# Substitutions in a nanobody against a bacterial chaperone

The starting design is a nanobody that sits against helices and loops of its target, a putative dimethyl sulfoxide reductase chaperone, mainly through its CDR2 and CDR3 loops. All structures and binding outcomes here are computed, not measured.

Target: MTDIESLTTFREDAYRLLAACYYPPTKELLEENCCALLAVLLDQAIPDAAQCAREAEQTMGADLEPLMVEHARLFIGPFHLVAPPYGSLYLDDARTVMGESTARVAAFYQSCGLRLADDFHELPDHIAVELEFLSYLAHEEREAVVMDNRDEVDRLAGLQREFLATYLLPWLEPFTRAIIDDGESPFYQAVARCTAAFVNADNEALTAKEHA

Starting design: QVQLVESGGGLVQAGGSLRLSCAASGRTYSGRAMGWFRQAPGKEREIVGAIRIFLGTTYYADSVRGRVTISRDYAQNTVYLQMNSLKPEDTAVYYCAATYNYLFTDIDDIDGYKYWGQGTQVTVSS

The two are predicted to dock like this:
Amino acid sequence: MTDIESLTTFREDAYRLLAACYYPPTKELLEENCCALLAVLLDQAIPDAAQCAREAEQTMGADLEPLMVEHARLFIGPFHLVAPPYGSLYLDDARTVMGESTARVAAFYQSCGLRLADDFHELPDHIAVELEFLSYLAHEEREAVVMDNRDEVDRLAGLQREFLATYLLPWLEPFTRAIIDDGESPFYQAVARCTAAFVNADNEALTAKEHA
Amino acid sequence: QVQLVESGGGLVQAGGSLRLSCAASGRTYSGRAMGWFRQAPGKEREIVGAIRIFLGTTYYADSVRGRVTISRDYAQNTVYLQMNSLKPEDTAVYYCAATYNYLFTDIDDIDGYKYWGQGTQVTVSS
Repeated sequence: MTDIESLTTFREDAYRLLAACYYPPTKELLEENCCALLAVLLDQAIPDAAQCAREAEQTMGADLEPLMVEHARLFIGPFHLVAPPYGSLYLDDARTVMGESTARVAAFYQSCGLRLADDFHELPDHIAVELEFLSYLAHEEREAVVMDNRDEVDRLAGLQREFLATYLLPWLEPFTRAIIDDGESPFYQAVARCTAAFVNADNEALTAKEHA
Repeated sequence: QVQLVESGGGLVQAGGSLRLSCAASGRTYSGRAMGWFRQAPGKEREIVGAIRIFLGTTYYADSVRGRVTISRDYAQNTVYLQMNSLKPEDTAVYYCAATYNYLFTDIDDIDGYKYWGQGTQVTVSS
């Protein structure tokens, strides 16, 4: 039951596992086998993304320090970010953190009854936060399906499409491209390819359901 | 489905130590927060401490700060609460809990914990 049931809830878990790949790495990332689980979850539905997750697993390595160094170089700084992980740096004219789109993303969360935890020190439009929010919406949609609440399912599907189209997809490609082209870690490059492949495929599926 | 089972409770003398275990099963993957809560007779359930699994961030209530430590064994998917210098006022049923929404739930907000164990009794005699 546990293994099979886990495999059938793939969207919620895929978003959550991808979000974890963008947190500052800790030994928990190495020990949880997140990329192996991600590959299993995606294998039947999105084989291209599953292959990228397997590449991430194969290239993660056993040591934390190389991951920490590259994560800092790509996403934190202090001076030159290879792939700034905030939507506002790609979406807003000022090209600074805490831009207007950051506030709109926070308002989107608030309209769903959510706000970032006080002890989490990232901005609302950080890639990990946006992926975790999509995991939340996927979970809520599944709960609405279980409760046979068709109006809520339709509402939640619409929220997912709006968030993807407005606040993630417009910057996902340049973000993942920067990691792939200018990154030095095969692990983060594979994670970026997996993110792009999964998120684009999920958007296509959500959009196809709307027009069917 | 996340299933949580606490163990390790019992009777201990004041000043003693006790380690509680919370075994998780089902879909417990990814960056959930795990918390320990307690409820003394006639009182509201209150947080003891919590950990954000992937971030490693910990929180401890003021009443236990310095006396408890939360840790995890990933191979066994188990979270521990080590309690030292126990006092009679620590007598309570202790519950393990997990959040669903990791980044959108304050680590000390009981309403954000969706999955709960059945509890284990800790009794501290004077």

Numbering is sequential along each chain, and residues are the nanobody's unless marked as the target's. Phe54 and Leu55 lie against target Tyr23, Leu103 and Phe104 meet target Val129 and Glu132, and salt bridges flank them. Each trial alters the working design, the best so far, and only improvements carry forward.

## Trial 1: F54L+D106L

Problem: Is F54L+D106L good or bad for binding?

Solution: Very bad, by prediction. Phe54's ring packed around target Tyr23 and Leu29, and Asp106 paired with target Arg115. The variant cannot be placed reliably, so its contacts are unknown.

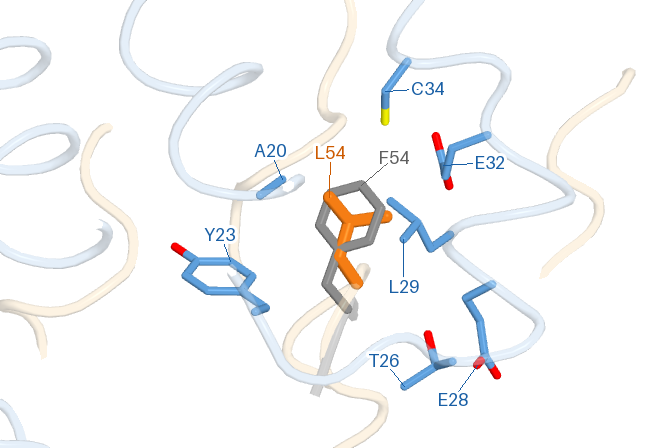
F54L (old side chain gray, new orange) near target Tyr23, Leu29 and Cys34 (blue). Dashes in these pictures mark polar contacts in a single prediction; the text follows the consensus of the predictions, so the two can differ.

## Trial 2: N101V+L103G

Problem: Is N101V+L103G an improvement over the working design?

Solution: No, a predicted step backward. Val101 still meets target Tyr136. Gly103 keeps the backbone hydrogen bond to target Ala117 but loses leucine's packing against target Tyr23, Phe120 and Val129, probably leaving a cavity.

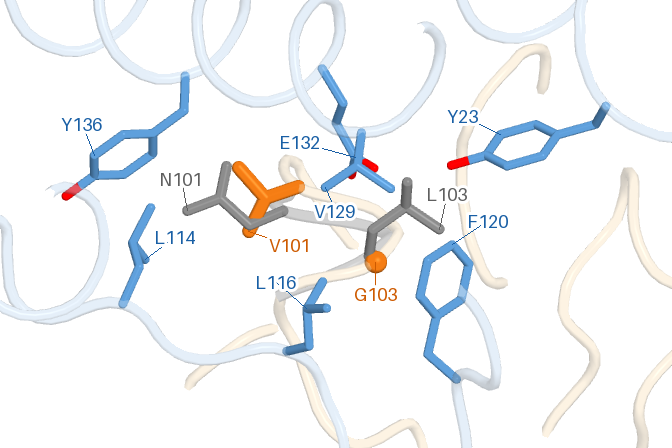
N101V+L103G with target Tyr23, Phe120 and Tyr136.

## Trial 3: I53H+Y102G

Problem: Would I53H+Y102G strengthen the nanobody's grip?

Solution: Yes, predicted binding strengthens, and both substitutions are kept. Neither new residue makes lasting contact, and Tyr102's packing against target Tyr23 and Glu132 disappears. Ile107 gains a backbone hydrogen bond to target Asp119, but the contacts hardly explain the improvement.

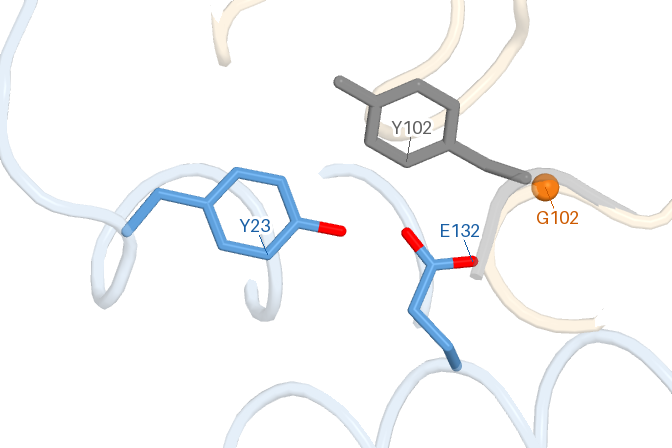
Y102G beside target Tyr23 and Glu132.

## Trial 4: Y29L+L103V

Problem: Should Y29L+L103V be considered a downgrade?

Solution: No, a lateral move in the model. Leu29 loses tyrosine's hydrogen bond to target Asp13. Val103 retains target Phe120 and trades target Tyr23 and Val129 for Leu116, suggesting that a smaller hydrophobic residue fits.

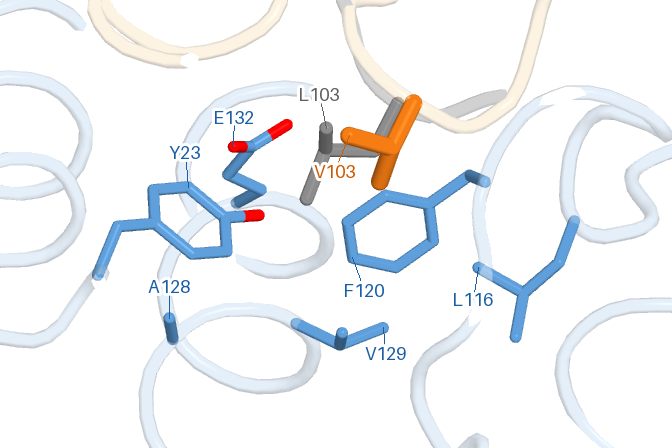
L103V among target Tyr23, Leu116 and Phe120.

## Trial 5: S30D+R32Y

Problem: Does S30D+R32Y improve binding?

Solution: No, it is predicted to be roughly neutral. Replacing Arg32 removes a like charge near target Arg16, which both new residues only graze. Tyr100 loses hydrogen bonds to target Glu12 and His139, possibly offsetting that relief.

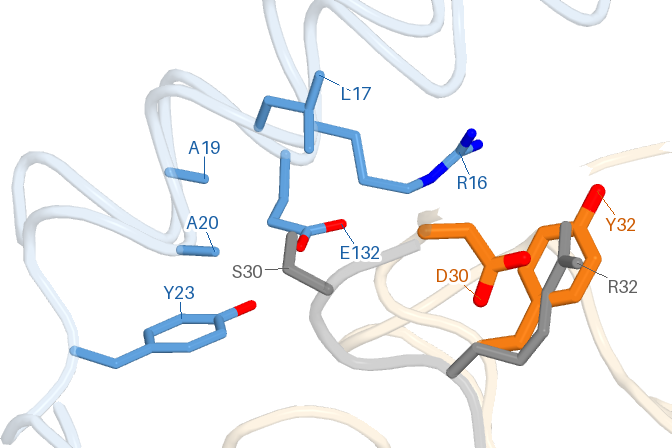
S30D+R32Y near target Arg16 and Glu132.

## Trial 6: L55A+I107Y

Problem: Good or bad for binding: L55A+I107Y?

Solution: Bad, as modelled. Ala55 appears too short to reach target Tyr23 and Phe120 as leucine did. Tyr107 still rests on target Asp119 but loses the backbone hydrogen bond, so either substitution could be responsible.

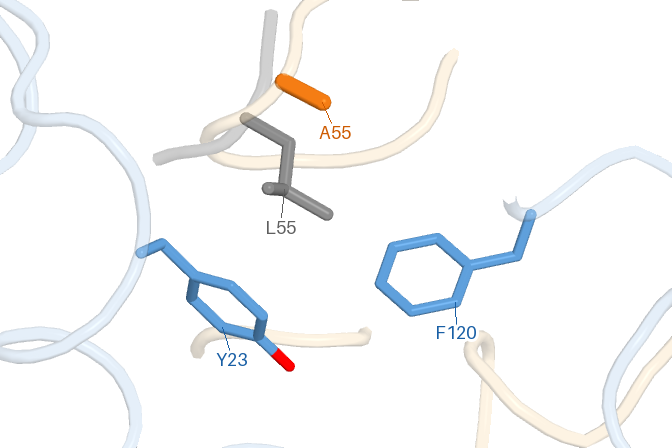
L55A beside target Tyr23 and Phe120.

## Trial 7: R52Y+L103H

Problem: Does R52Y+L103H improve on the working design?

Solution: No, a large predicted step backward, and the pose shifts. Tyr52 forfeits the salt bridge to target Asp119. His103 hydrogen-bonds to target Tyr23 and Glu132, but burying its polar ring in leucine's largely hydrophobic pocket may be costly.

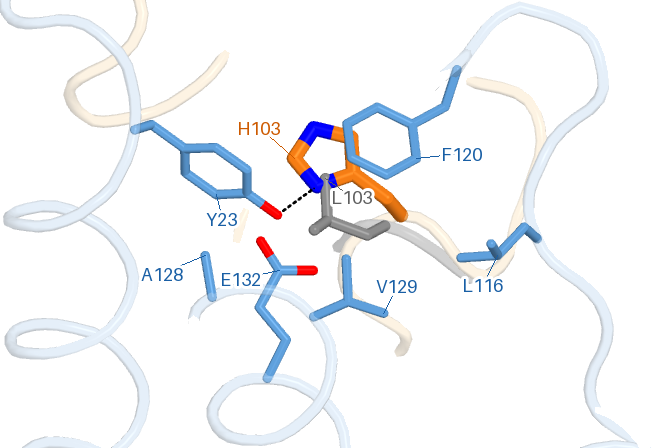
L103H among target Tyr23, Phe120 and Glu132.

## Trial 8: L55I+D106V

Problem: Would L55I+D106V tighten the hold on the target?

Solution: No, the computed grip weakens. Ile55, branched differently, keeps target Phe120 but loses target Tyr23. Val106 touches target Ala117 but has no charge to replace the salt bridge with target Arg115.

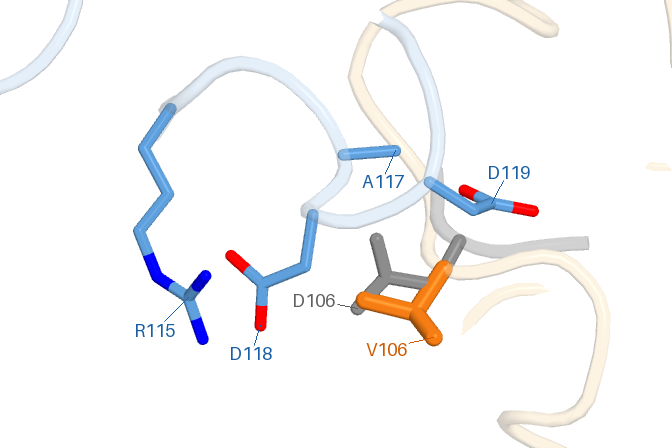
D106V near target Arg115 and Ala117.

## Trial 9: F104Y+D106N

Problem: Is F104Y+D106N a downgrade?

Solution: Yes, a predicted downgrade. Tyr104 loses target Tyr109, Val129, Glu132 and Phe133, perhaps because the pocket cannot accommodate its hydroxyl. Asn106 hydrogen-bonds to target Asp118 but gives up the bridge to target Arg115.

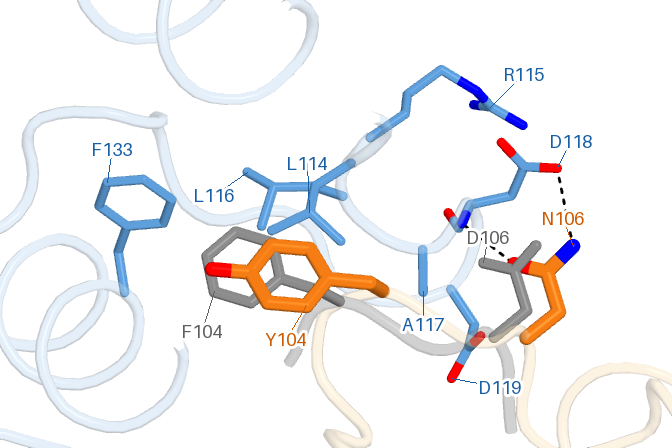
F104Y+D106N with target Arg115, Asp118 and Phe133.

## Trial 10: N101Q+T105S

Problem: Does N101Q+T105S improve binding?

Solution: No, predicted binding hardly moves. The longer Gln101 keeps target Tyr136 and adds target Leu114, while Ser105, like threonine, only brushes the target.

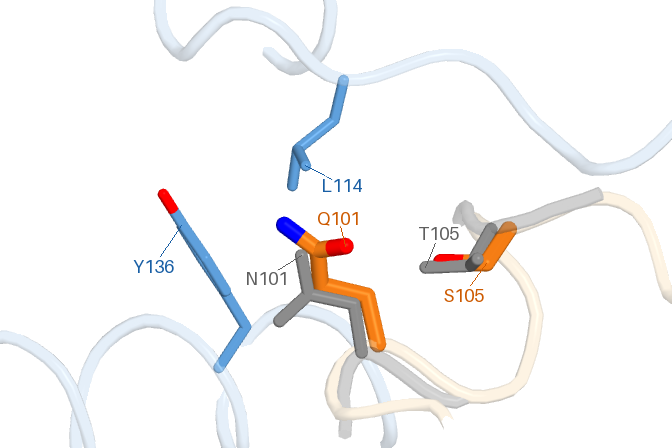
N101Q+T105S with target Leu114 and Tyr136.

## Trial 11: R32K+N101L

Problem: Is R32K+N101L good or bad for binding?

Solution: Good, by prediction, and both carry forward. Arg32 held a like charge near target Arg16; Lys32, though also positive, packs against it and hydrogen-bonds to target Ser135. Leu101 keeps target Tyr136, whose ring may prefer a nonpolar neighbour. Either could contribute.

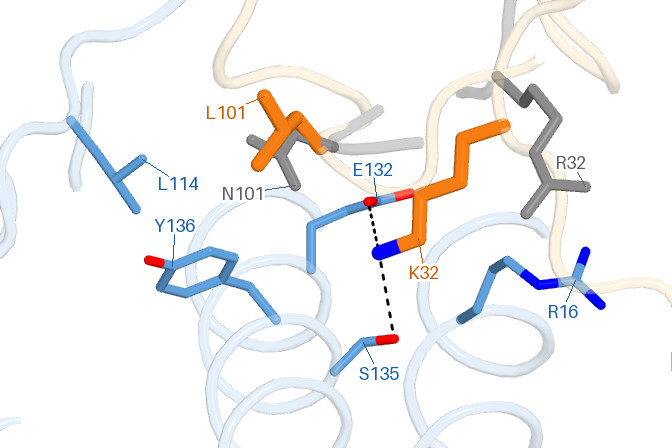
R32K+N101L with target Arg16, Ser135 and Tyr136.

## Trial 12: S30Y+D106I

Problem: Is S30Y+D106I an improvement?

Solution: No, a modelled step backward. Tyr30 adds packing against target Arg16, Glu32 and Leu37, where serine offered little. Ile106 loses the salt bridge to target Arg115, which plausibly outweighs that gain.

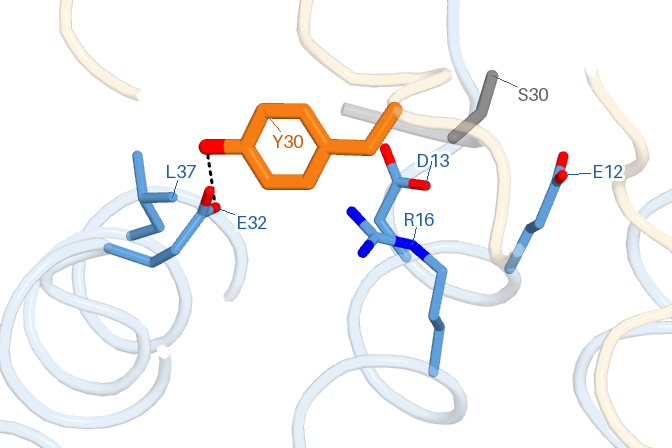
S30Y near target Arg16, Glu32 and Leu37.

## Trial 13: G31I+K114Q

Problem: Would G31I+K114Q strengthen the grip?

Solution: Yes, predicted binding strengthens, and both join the working design. Ile31, like glycine, only skims target Arg16, and position 114 stays out of steady contact. The benefit may be indirect, since Arg27 gains salt bridges to target Glu12 and Asp13.

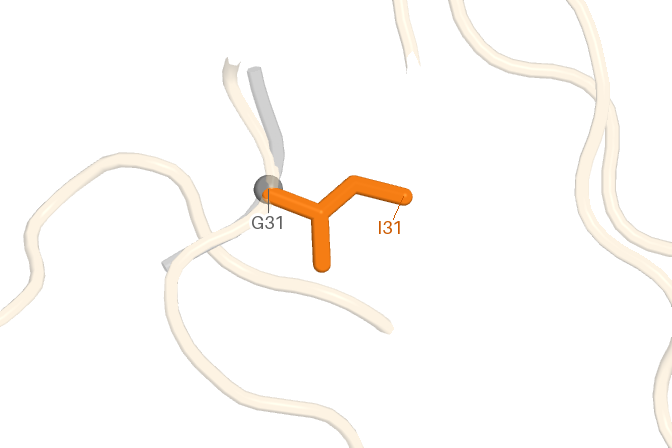
G31I, with no target residue close enough to draw.

## Trial 14: L55N+T57K

Problem: Should L55N+T57K count as a downgrade?

Solution: Yes, a large one in the model. Lys57 gains a salt bridge to target Asp119, but polar Asn55 abandons target Tyr23 and Phe120. The new charge pair apparently cannot replace that hydrophobic packing.

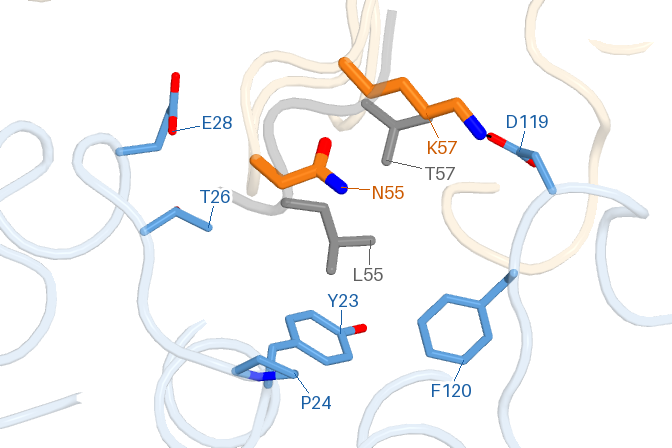
L55N+T57K with target Tyr23, Asp119 and Phe120.

## Trial 15: G26P+I107P

Problem: Does G26P+I107P improve binding?

Solution: No, it is computed as roughly neutral. Pro26, like glycine, has no lasting contact, while Pro107 settles against target Asp119, which isoleucine only grazed. Both sites seem to tolerate proline's rigidity.

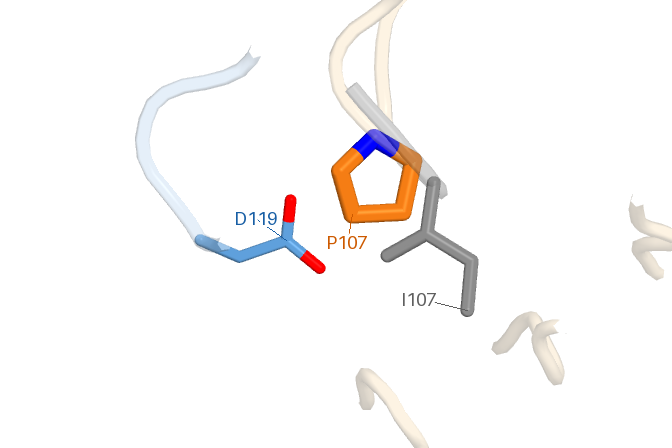
I107P beside target Asp119.

## Trial 16: L103V+I107L

Problem: Good or bad for binding: L103V+I107L?

Solution: Neither, by prediction. Val103 loses target Tyr23, Val129 and Glu132 but gains target Leu116. Keeping target Phe120 and the backbone bond to target Ala117 may help it suffice. Leu107 remains peripheral.

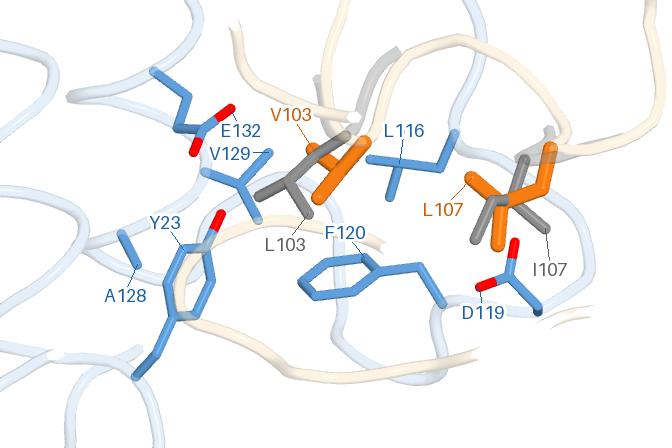
L103V+I107L with target Leu116, Asp119 and Phe120.

## Trial 17: I31R+F104N

Problem: Is I31R+F104N an improvement?

Solution: No, a large predicted step backward, with a different pose. Arg31 makes a backbone hydrogen bond to target Arg16, while Asn104 leaves the pocket around target Phe133 and merely brushes target Thr9. Losing an aromatic anchor is a plausible cause.

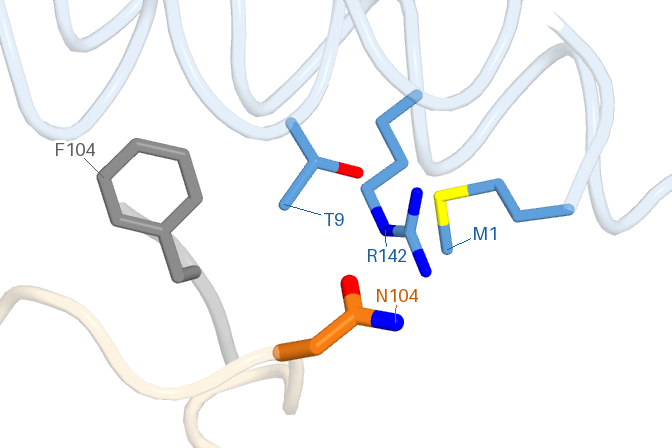
F104N near target Met1, Thr9 and Arg142, with the old binder laid onto the new pose.

## Trial 18: R27Y+R52N

Problem: Would R27Y+R52N strengthen the grip?

Solution: No, the modelled grip weakens. Tyr27 swaps salt bridges with target Glu12 and Asp13 for hydrogen bonds and packing, Asn52 loses target Asp119, and Asp106's bridge to target Arg115 breaks. The lost charge pairing probably explains the decline.

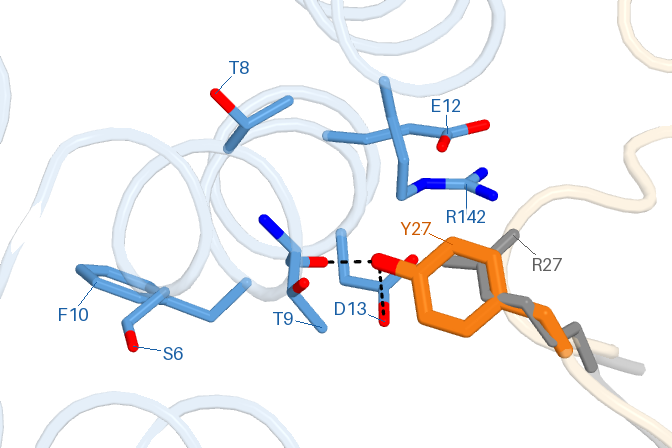
R27Y near target Glu12, Asp13 and Arg142.

## The final design

The best design carries G31I+R32K+I53H+N101L+Y102G+K114Q. Its interface is confidently modelled, and its predicted binding is far better than the starting design's.

Final design: QVQLVESGGGLVQAGGSLRLSCAASGRTYSIKAMGWFRQAPGKEREIVGAIRHFLGTTYYADSVRGRVTISRDYAQNTVYLQMNSLKPEDTAVYYCAATYLGLFTDIDDIDGYQYWGQGTQVTVSS

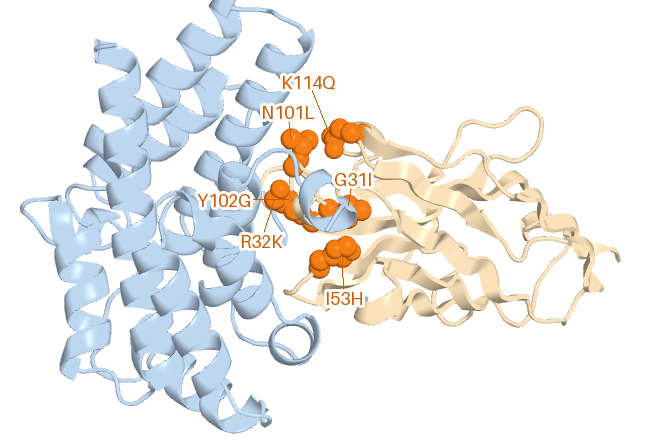
The final complex, with the target pale blue, the binder pale orange and substituted side chains as orange spheres.

## What this target wants

Because substitutions came in pairs, preferences at single positions are inferences. The predictions favor a hydrophobic core: Phe54 and Leu55 against target Tyr23, leucine or valine at 103 against target Phe120, and Phe104 against target Val129 and Phe133.

Around that core they favor complementary charges, with Arg27 facing target Glu12 and Asp13, Arg52 facing target Asp119, and Asp106 facing target Arg115. Lys32 and Leu101 are favored together, position 102 needs no ring, and position 107 tolerates leucine or proline.

They argue against small or polar residues at 55, glycine or histidine at 103, and polar groups at 104. They also argue against replacing Asp106, despite the target's nearby acidic residues: every variant that does so fares worse.